Biochemist: The target is the FeS assembly protein IscX: MSLKWVDVQEIAIQLAESHPEVNPLTVSFPKLRGLVMALPEFDDDPARSGEKVLEAIQTLWIEELD

The starting binder is an antibody Fv: VH: QVQLVQSGAEVKKPGSSVKVSCKASGYTETNFWINWVRQAPGQGLEWIGQINLGSGNINYNAKFQGRVTITVDKSTTTAYMELSSLRSEDTAVYFCAGWTLDDDDQLVDYWGQGTTVTVSS VL: DIQMTQSPSSLSASVGDRVTITCKASQDIDDILAWYQQKPGKAPKFLIYYGTNLFWGVPDRFSGSGSGTDFTLTISSLQPEDFATYFCQQLWSGERTFGQGTKLEIK

Co-folded model of the target and the binder:
């Protein structure tokens, strides 16, 4: 499956699965971008990760851990 | 440290093709995009397309789709941009460029030195 | 296509001046805009990404502002090495359109 920045829900699910040690409440946006870029199926350009998409991913990641 | 090294200058006749190479080294990411950008003499910049060196996935600017082919040789970590049916308007410096995250997760850009392509009869 | 319109096309200024360059997108591109500096005979270099964030090694006299359609690059106190051509680029759509450039020259 090819993930793009707009696939915020699936990204959040995969971050929760692959990074149980990372606290999404405190992760910085630079670090968050790095974690998404390293996902095996992620296939989008870091230049396309605006603040709104990163906020959505963070929010959904937090919700995934509830 | 990431380096992008491009092939040398080309002089071409109208109607022919040119293939410019961009060898990437020093990156550690599997998700590394090479972008192709050109600049005609005295003109601005124009984005042509990009390829992911790991996945081989490609995005083209629709303006060039049909005349441009971007490929990668993963064994040499070299991207190629081939432009066909050349016209005098294709005379430009062609750059490859990419970006990565450094050790502090800061975005850093890398550019090839540019390849001058001259199309003349 | 998303059109990117820079203003001014060229500008003469003195060392120490405050310089402002604007970029207007033909539609909303959120904050997905980059600014570049290009010196003659050289490849461009990123200055700012996402409208406001400085790339590694860029002096803090450079700043970016704006979102949506209207973006501004500011140089707070112009230095001799800042005389160059500046481009914006939208990274929202697949065309990744550049502005036409702003040439900054010594007065």
């Amino acid at each position: 499956m090819s993930l793009k920045w707009v696939d915020v829900q699936e990204i959040a699910i995969q971050l929760a699965e692959s990074h149980p040690e990372v606290n999404p409440l405190t992760v910085s946006f630079p670090k968050l971008r790095g974690l998404v870029m390293a996902l095996p199926e992620f296939d989008d350009d870091p230049a396309r990760s605006g603040e709104k998409v990163l906020e959505a991913i963070q929010t959904l990641w937090i919700e995934e851990l509830d | 440290q990431v380096q992008l090294v491009q092939s040398g200058a080309e002089v071409k006749k109208p109607g022919s093709s040119v293939k410019v190479s961009c060898k990437a080294s020093g990156y550690t990411e599997t998700n590394f995009w090479i972008n192709w950008v050109r600049q005609a003499p005295g003109q601005g910049l124009e984005w042509i397309g990009q390829i992911n060196l790991g996945s081989g996935n490609i995005n083209y600017n629709a303006k060039f789709q049909g005349r441009v082919t971007i490929t990668v040789d993963k064994s040499t970590t070299t991207a190629y941009m081939e432009l066909s049916s050349l016209r005098s308007e294709d005379t430009a410096v062609y750059f490859c460029a990419g970006w990565t995250l450094d050790d502090d997760d800061q975005l850093v850009d890398y550019w090839g030195q540019g390849t001058t392509v001259t199309v003349s009869s | 296509d998303i059109q990117m319109t820079q203003s001014p096309s060229s500008l003469s200024a003195s060392v120490g001046d405050r310089v402002t360059i604007t970029c207007k997108a033909s539609q909303d591109i959120d904050d997905i805009l980059a600014w570049y500096q290009q010196k003659p005979g050289k490849a461009p270099k990123f200055l700012i990404y996402y409208g406001t964030n400085l790339f590694w090694g860029v002096p803090d006299r450079f700043s970016g502002s704006g979102s949506g359609t209207d973006f501004t690059l500011t140089i707070s106190s112009l230095q001799p090495e800042d005389f160059a051509t500046y481009f914006c680029q939208q990274l929202w759509s697949g065309e990744r359109t550049f502005g036409q450039g702003t040439k900054l020259e010594i007065k």

Where does it sit?

Structural biologist: Mainly on the target's loop from F42 to G50, where acidic D43, D44 and D45 precede P46, A47 and R48. Helical residues, including P30, R33, M37, E51 and K52, flank it. Target residues have no prefix, while H: and L: mark the antibody's heavy and light chains, each numbered sequentially. All the structures and binding outcomes here are computed, with no experimental measurement behind them.

Biochemist: What does H:T28I + H:N31K do to the starting design?

Structural biologist: Predicted binding is weaker. In CDR-H1, H:T28 has no stable contact, while H:N31 rests against M37 and hydrogen-bonds to its backbone. A long lysine may fit less well there, but the variant's placement is too uncertain to tell.

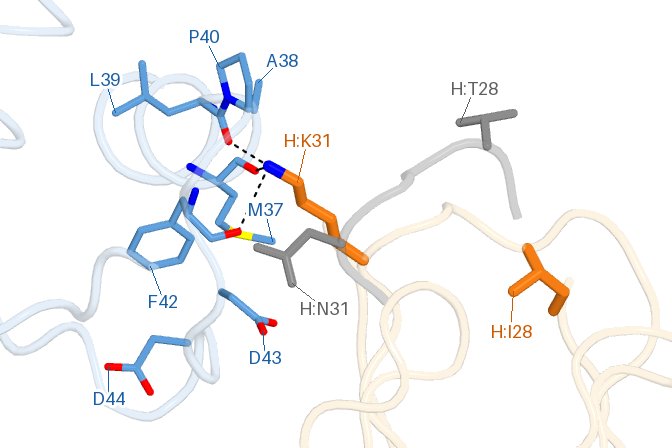
H:T28I + H:N31K near M37 and D44, with old side chains gray, new ones orange and target residues blue. Here and below, any dashes link polar atoms that lie close in one sampled model; the text goes by what most predictions agree on, which may be fewer bonds.

Biochemist: And L:D31M + L:Y50R?

Structural biologist: It is predicted to bind much more weakly, with no reliable arrangement. L:D31 in CDR-L1 originally bonds to the E51 backbone. L:Y50 in CDR-L2 lies against R33, A47, S49 and G50 and hydrogen-bonds to R33, P46 and S49. Arginine lacks that ring and could repel R33.

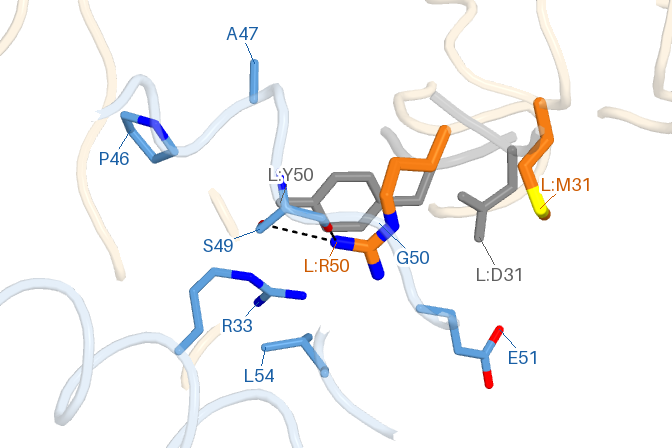
L:D31M + L:Y50R with R33, S49, G50 and E51.

Biochemist: How about H:N31H + H:S55E + L:Y49F?

Structural biologist: The calculation strongly disfavors it and cannot settle on a structure. Besides replacing the asparagine at M37, it alters two marginal contacts: H:S55 in CDR-H2 with D43, and framework L:Y49 with R33. Glutamate beside D43 could be repulsive.

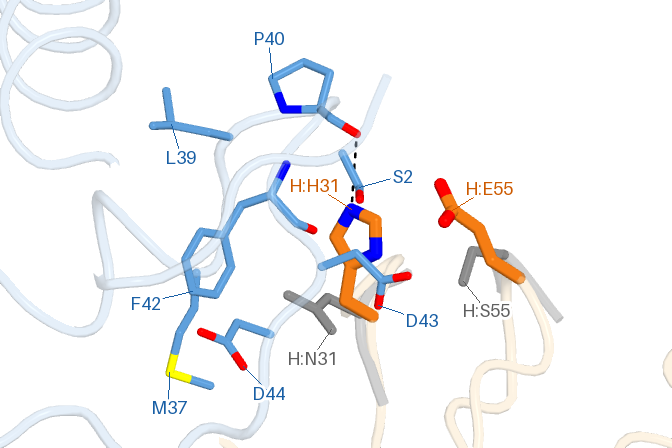
H:N31H + H:S55E with M37, D43 and D44.

Biochemist: What happens with H:W33K + H:N35S?

Structural biologist: The modelled interaction gets much weaker, and its geometry is unclear. H:W33 in CDR-H1 covers D43, D44 and D45 and bonds to the D44 backbone, while H:N35 makes no lasting contact. Lysine complements the charge, but probably cannot replace the broad ring.

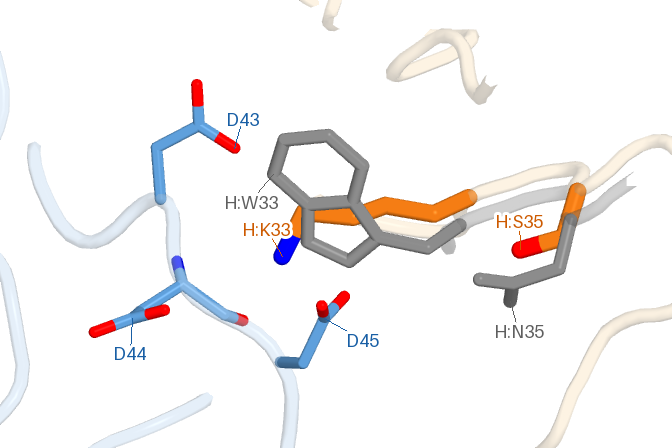
H:W33K + H:N35S beside D43, D44 and D45.

Biochemist: What about H:N31D + H:N57H + H:L107Q?

Structural biologist: Predicted binding is far weaker. Three contacts are altered together: H:N31 with M37, the hydrogen bond from H:N57 in CDR-H2 to D43, and the nonpolar contact of H:L107 in CDR-H3 with P46. Without a dependable structure, I cannot apportion the loss.

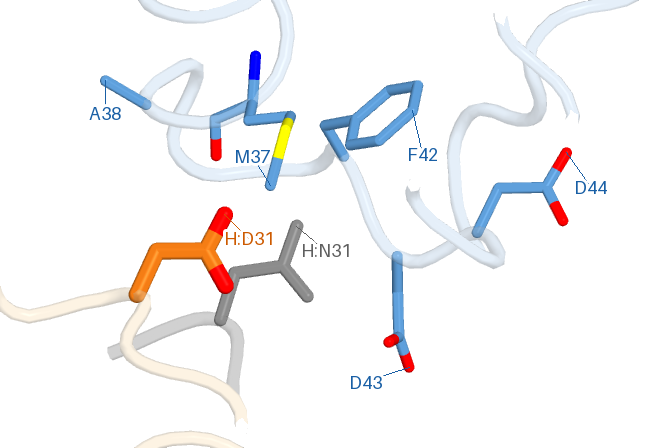
H:N31D near M37, D43 and D44.

Biochemist: And H:W33H + H:W99I?

Structural biologist: This variant is disfavored by the calculation. Both tryptophans lie against the target's loop, H:W33 at the aspartates and H:W99 of CDR-H3 at A47. Shrinking both may leave too little contact, though the new positions are uncertain.

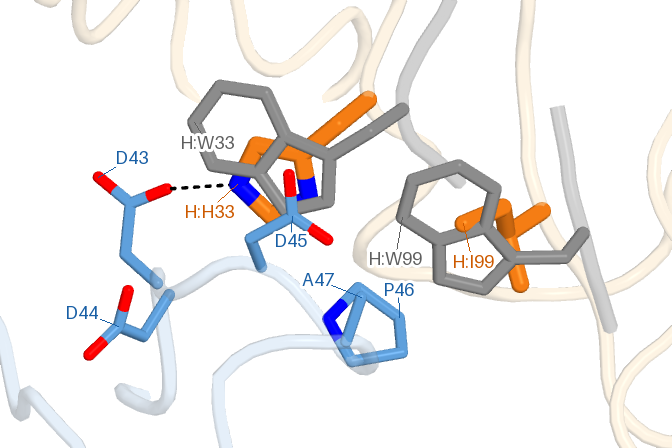
H:W33H + H:W99I along the loop from D43 to A47.

Biochemist: What does H:S55T + H:N57K give?

Structural biologist: Weaker predicted binding, with no convincing fit. H:S55 grazes D43 and H:N57 hydrogen-bonds to it. Lysine could form a salt bridge in principle, but may be too long for a spot that suits a short polar group.

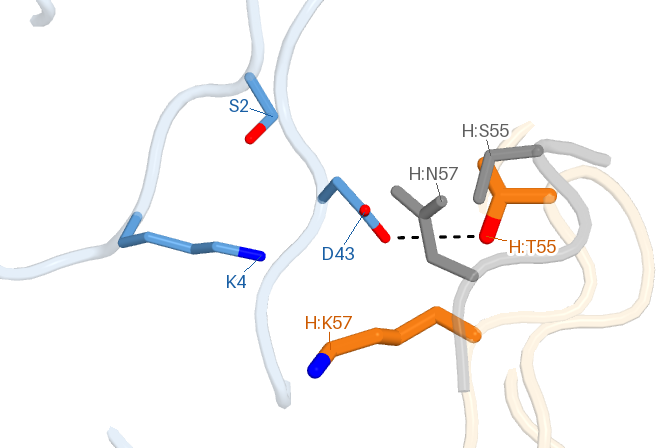
H:S55T + H:N57K near K4 and D43.

Biochemist: How does H:W99K + H:D105L fare?

Structural biologist: It is predicted to bind more weakly. In CDR-H3, H:W99 originally meets A47, and H:D105 meets P30 and K31. A charge beside the methyl group of A47 could be costly, but no trustworthy structure emerges to check that.

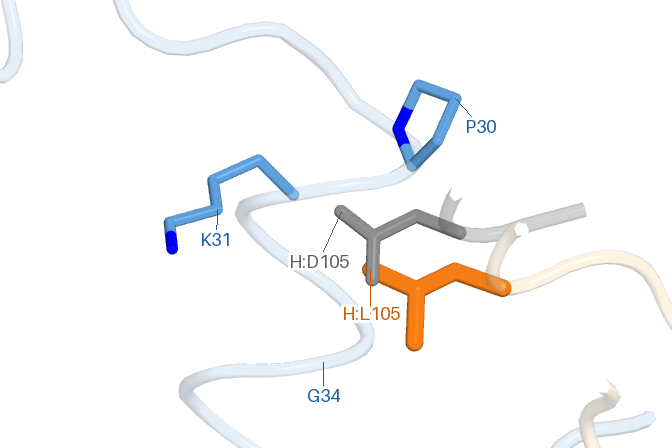
H:D105L with P30, K31 and G34.

Biochemist: And H:S55I + H:L101I + H:Q106S?

Structural biologist: The modelled interaction gets far weaker, leaving the placement unresolved. H:S55 loses its hydroxyl near D43. In CDR-H3, H:L101 changes shape against R33, and H:Q106, which only brushes P30, shortens. Those modest contacts do not explain so large a drop.

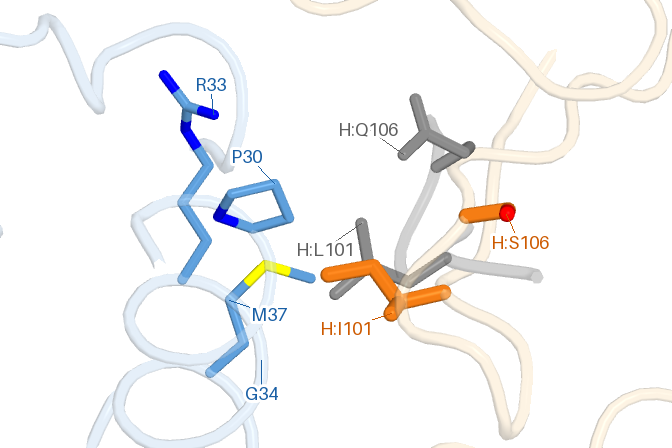
H:L101I + H:Q106S near P30, R33 and M37.

Biochemist: What about H:N31R + L:D31Y?

Structural biologist: It is heavily disfavored by the calculation. Both original side chains are small and bond to the target's backbone, at M37 and E51 respectively. Bulky replacements may crowd those spots, though their contacts cannot be read reliably. The start remains the working design.

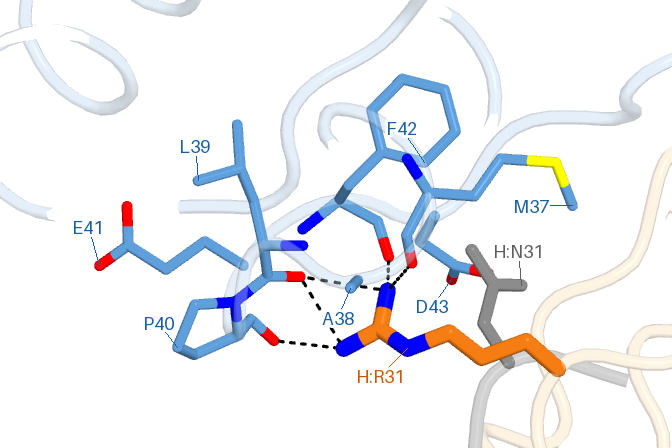
H:N31R near M37, F42 and D43.

Biochemist: What happens with H:D105G + L:R96Y?

Structural biologist: Predicted binding is stronger, and this becomes the working design. L:R96 in CDR-L3 forms a salt bridge with D45 but sits near the like charge of R48. Tyrosine hydrogen-bonds to both and lies against R48, plausibly relieving repulsion. H:G105 just skims P30 and R33. H:Q50 gains a bond to R48, while H:N31 loses its bond to M37 and L:Y50 those to R33 and the S49 backbone. Either edit could carry the gain.

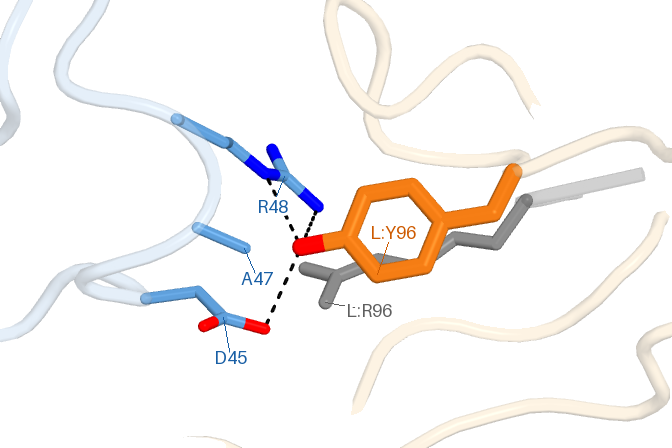
L:R96Y with D45, A47 and R48.

Biochemist: On that background, what does H:W99L + L:L91S do?

Structural biologist: It is predicted to bind more tightly, so both edits join the working design. H:W99 by now only grazes D45, P46 and A47, whereas leucine settles against A47. In CDR-L3, serine keeps L:L91's contact with A47 and adds a hydrogen bond to its backbone. Smaller side chains may let the loop seat better. L:Y50 regains its bond to R33 and the L:W92 backbone bonds to R48, though H:Q50 lets go of R48.

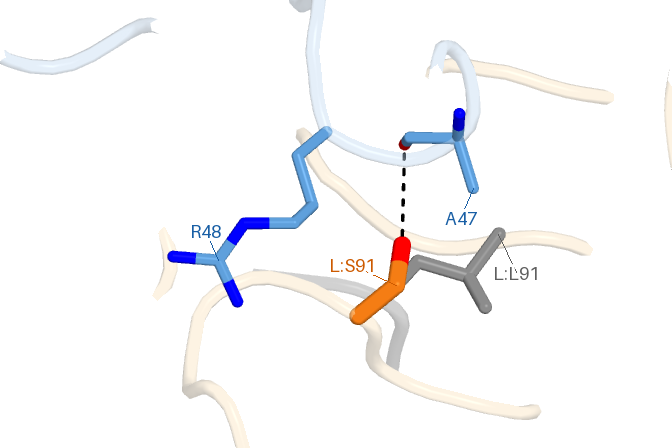
L:L91S beside A47 and R48.

Biochemist: And H:L99T + H:G105F?

Structural biologist: Predicted binding is about the same, so the working design stays. Threonine largely gives up leucine's contact with A47. Phenylalanine lies against P30, K31 and G34, replacing the backbone bond that H:G105 now makes to R33. The salt bridge to K52 moves from L:D30 to L:D28. Gains and losses may cancel.

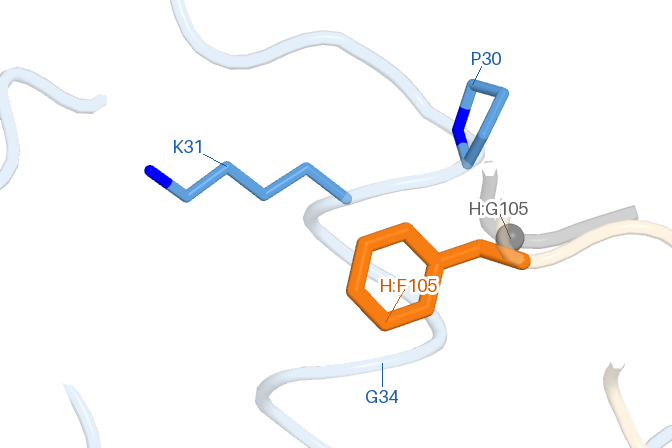
H:G105F with P30, K31 and G34.

Biochemist: How about H:W33F + H:N57T + H:Q106E?

Structural biologist: The calculation favors it, and all three edits enter the working design. Phenylalanine still covers D43, D44 and D45, without tryptophan's bond to D44. Threonine preserves asparagine's contact and hydrogen bond with D43. H:E106 rests on P30, which glutamine scarcely reached, and L:Y96 gains contact with D45. A snugger fit is plausible, but no single edit can be credited.

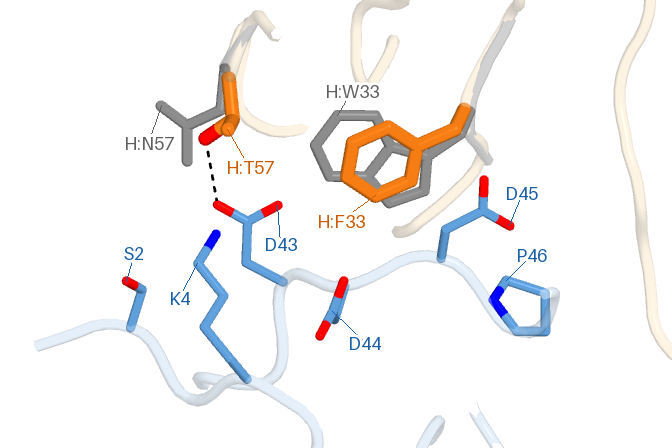
H:W33F + H:N57T with D43, D44 and D45.

Biochemist: What does H:G105N + L:D31T give?

Structural biologist: The modelled interaction is essentially unchanged, and the edits are not kept. Asparagine trades glycine's bond to R33 for one to the P30 backbone. Threonine removes a negative charge near E51, but loses the bond to its backbone and most contact with G50. L:D30 takes over both, which may compensate, and L:D28 bridges to K52 instead.

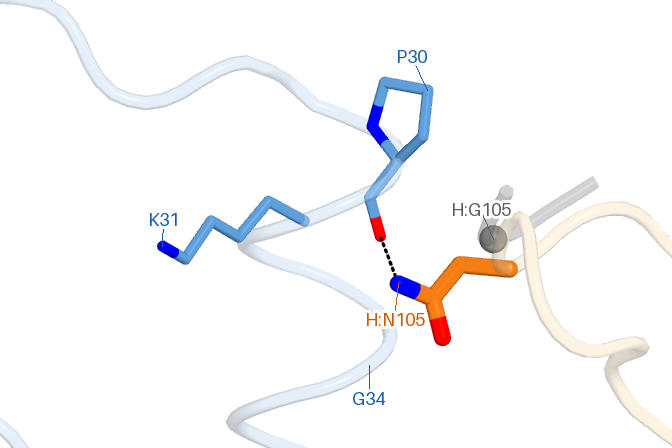
H:G105N near P30, K31 and G34.

Biochemist: And H:N31Y + H:G105S?

Structural biologist: Predicted binding is weaker. In the working design, H:N31 bonds to the D44 backbone, while tyrosine leans on M37 instead. Serine touches P30 but lacks glycine's bond to R33. Since other variants tolerate losing that glycine, I suspect the tyrosine more.

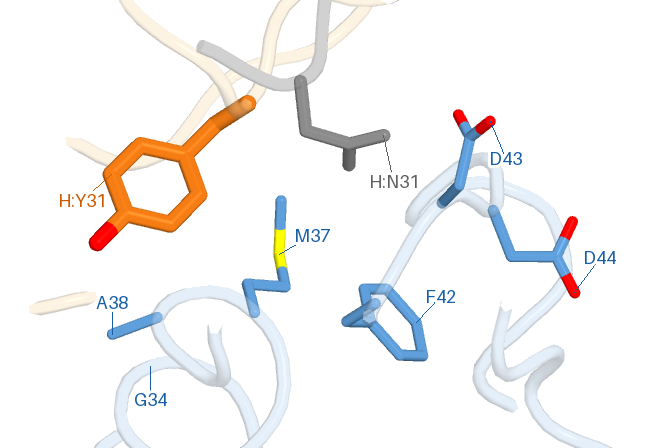
H:N31Y with M37, D43 and D44.

Biochemist: What about H:L101I + L:S91T + L:Y96D?

Structural biologist: It is predicted to bind more weakly. Isoleucine keeps the contacts with R33 and M37, and threonine those with A47 and R48. Aspartate forms a salt bridge with R48 but gives up tyrosine's packing and its bond to D45. That loss, and a like charge near D45, are the likeliest causes.

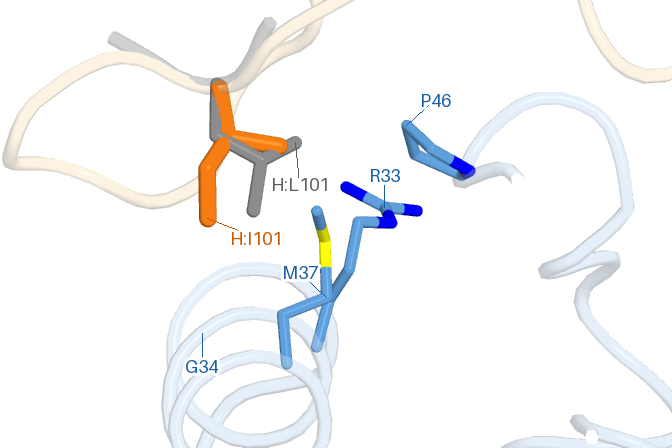
H:L101I with R33, M37 and P46.

Biochemist: Which design comes out best overall?

Structural biologist: The working design, carrying H:W33F + H:N57T + H:W99L + H:D105G + H:Q106E + L:L91S + L:R96Y. Its predicted binding is far stronger than the start's, and its interface is modelled with confidence.

Its sequence is: VH: QVQLVQSGAEVKKPGSSVKVSCKASGYTETNFFINWVRQAPGQGLEWIGQINLGSGTINYNAKFQGRVTITVDKSTTTAYMELSSLRSEDTAVYFCAGLTLDDDGELVDYWGQGTTVTVSS VL: DIQMTQSPSSLSASVGDRVTITCKASQDIDDILAWYQQKPGKAPKFLIYYGTNLFWGVPDRFSGSGSGTDFTLTISSLQPEDFATYFCQQSWSGEYTFGQGTKLEIK

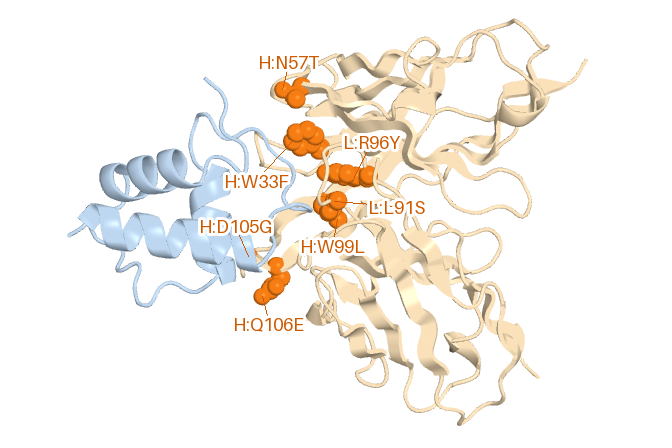
The final complex, with the target pale blue, the binder pale orange and side chains differing from the start as orange spheres.

Biochemist: So what does this target want from a binder?

Structural biologist: The predictions favor a close fit around the loop from D43 to R48, largely with neutral side chains. That means an aromatic ring, H:F33, over the aspartates, and small hydrogen-bonding groups around them: H:N52, H:S55 and H:T57 at D43, H:N31 at the D44 backbone and H:Q50 at D45. L:Y96 serves both D45 and R48. P46 and A47 suit the leucines H:L107 and H:L99, with L:S91 reaching the A47 backbone. On the flanks, the favored design keeps L:Y50 against R33, S49 and G50, H:L101 against R33 and M37, and L:D30 paired with K52. H:105 accepts several side chains.

The calculation disfavors variants that put lysine at H:33, H:57 or H:99, a charge at L:96, arginine at L:50 or a bulky residue at L:31, and every variant replacing H:N31. Because edits always come in combination, these preferences are inferences, but shape and hydrogen bonding appear to matter more here than simply matching opposite charges.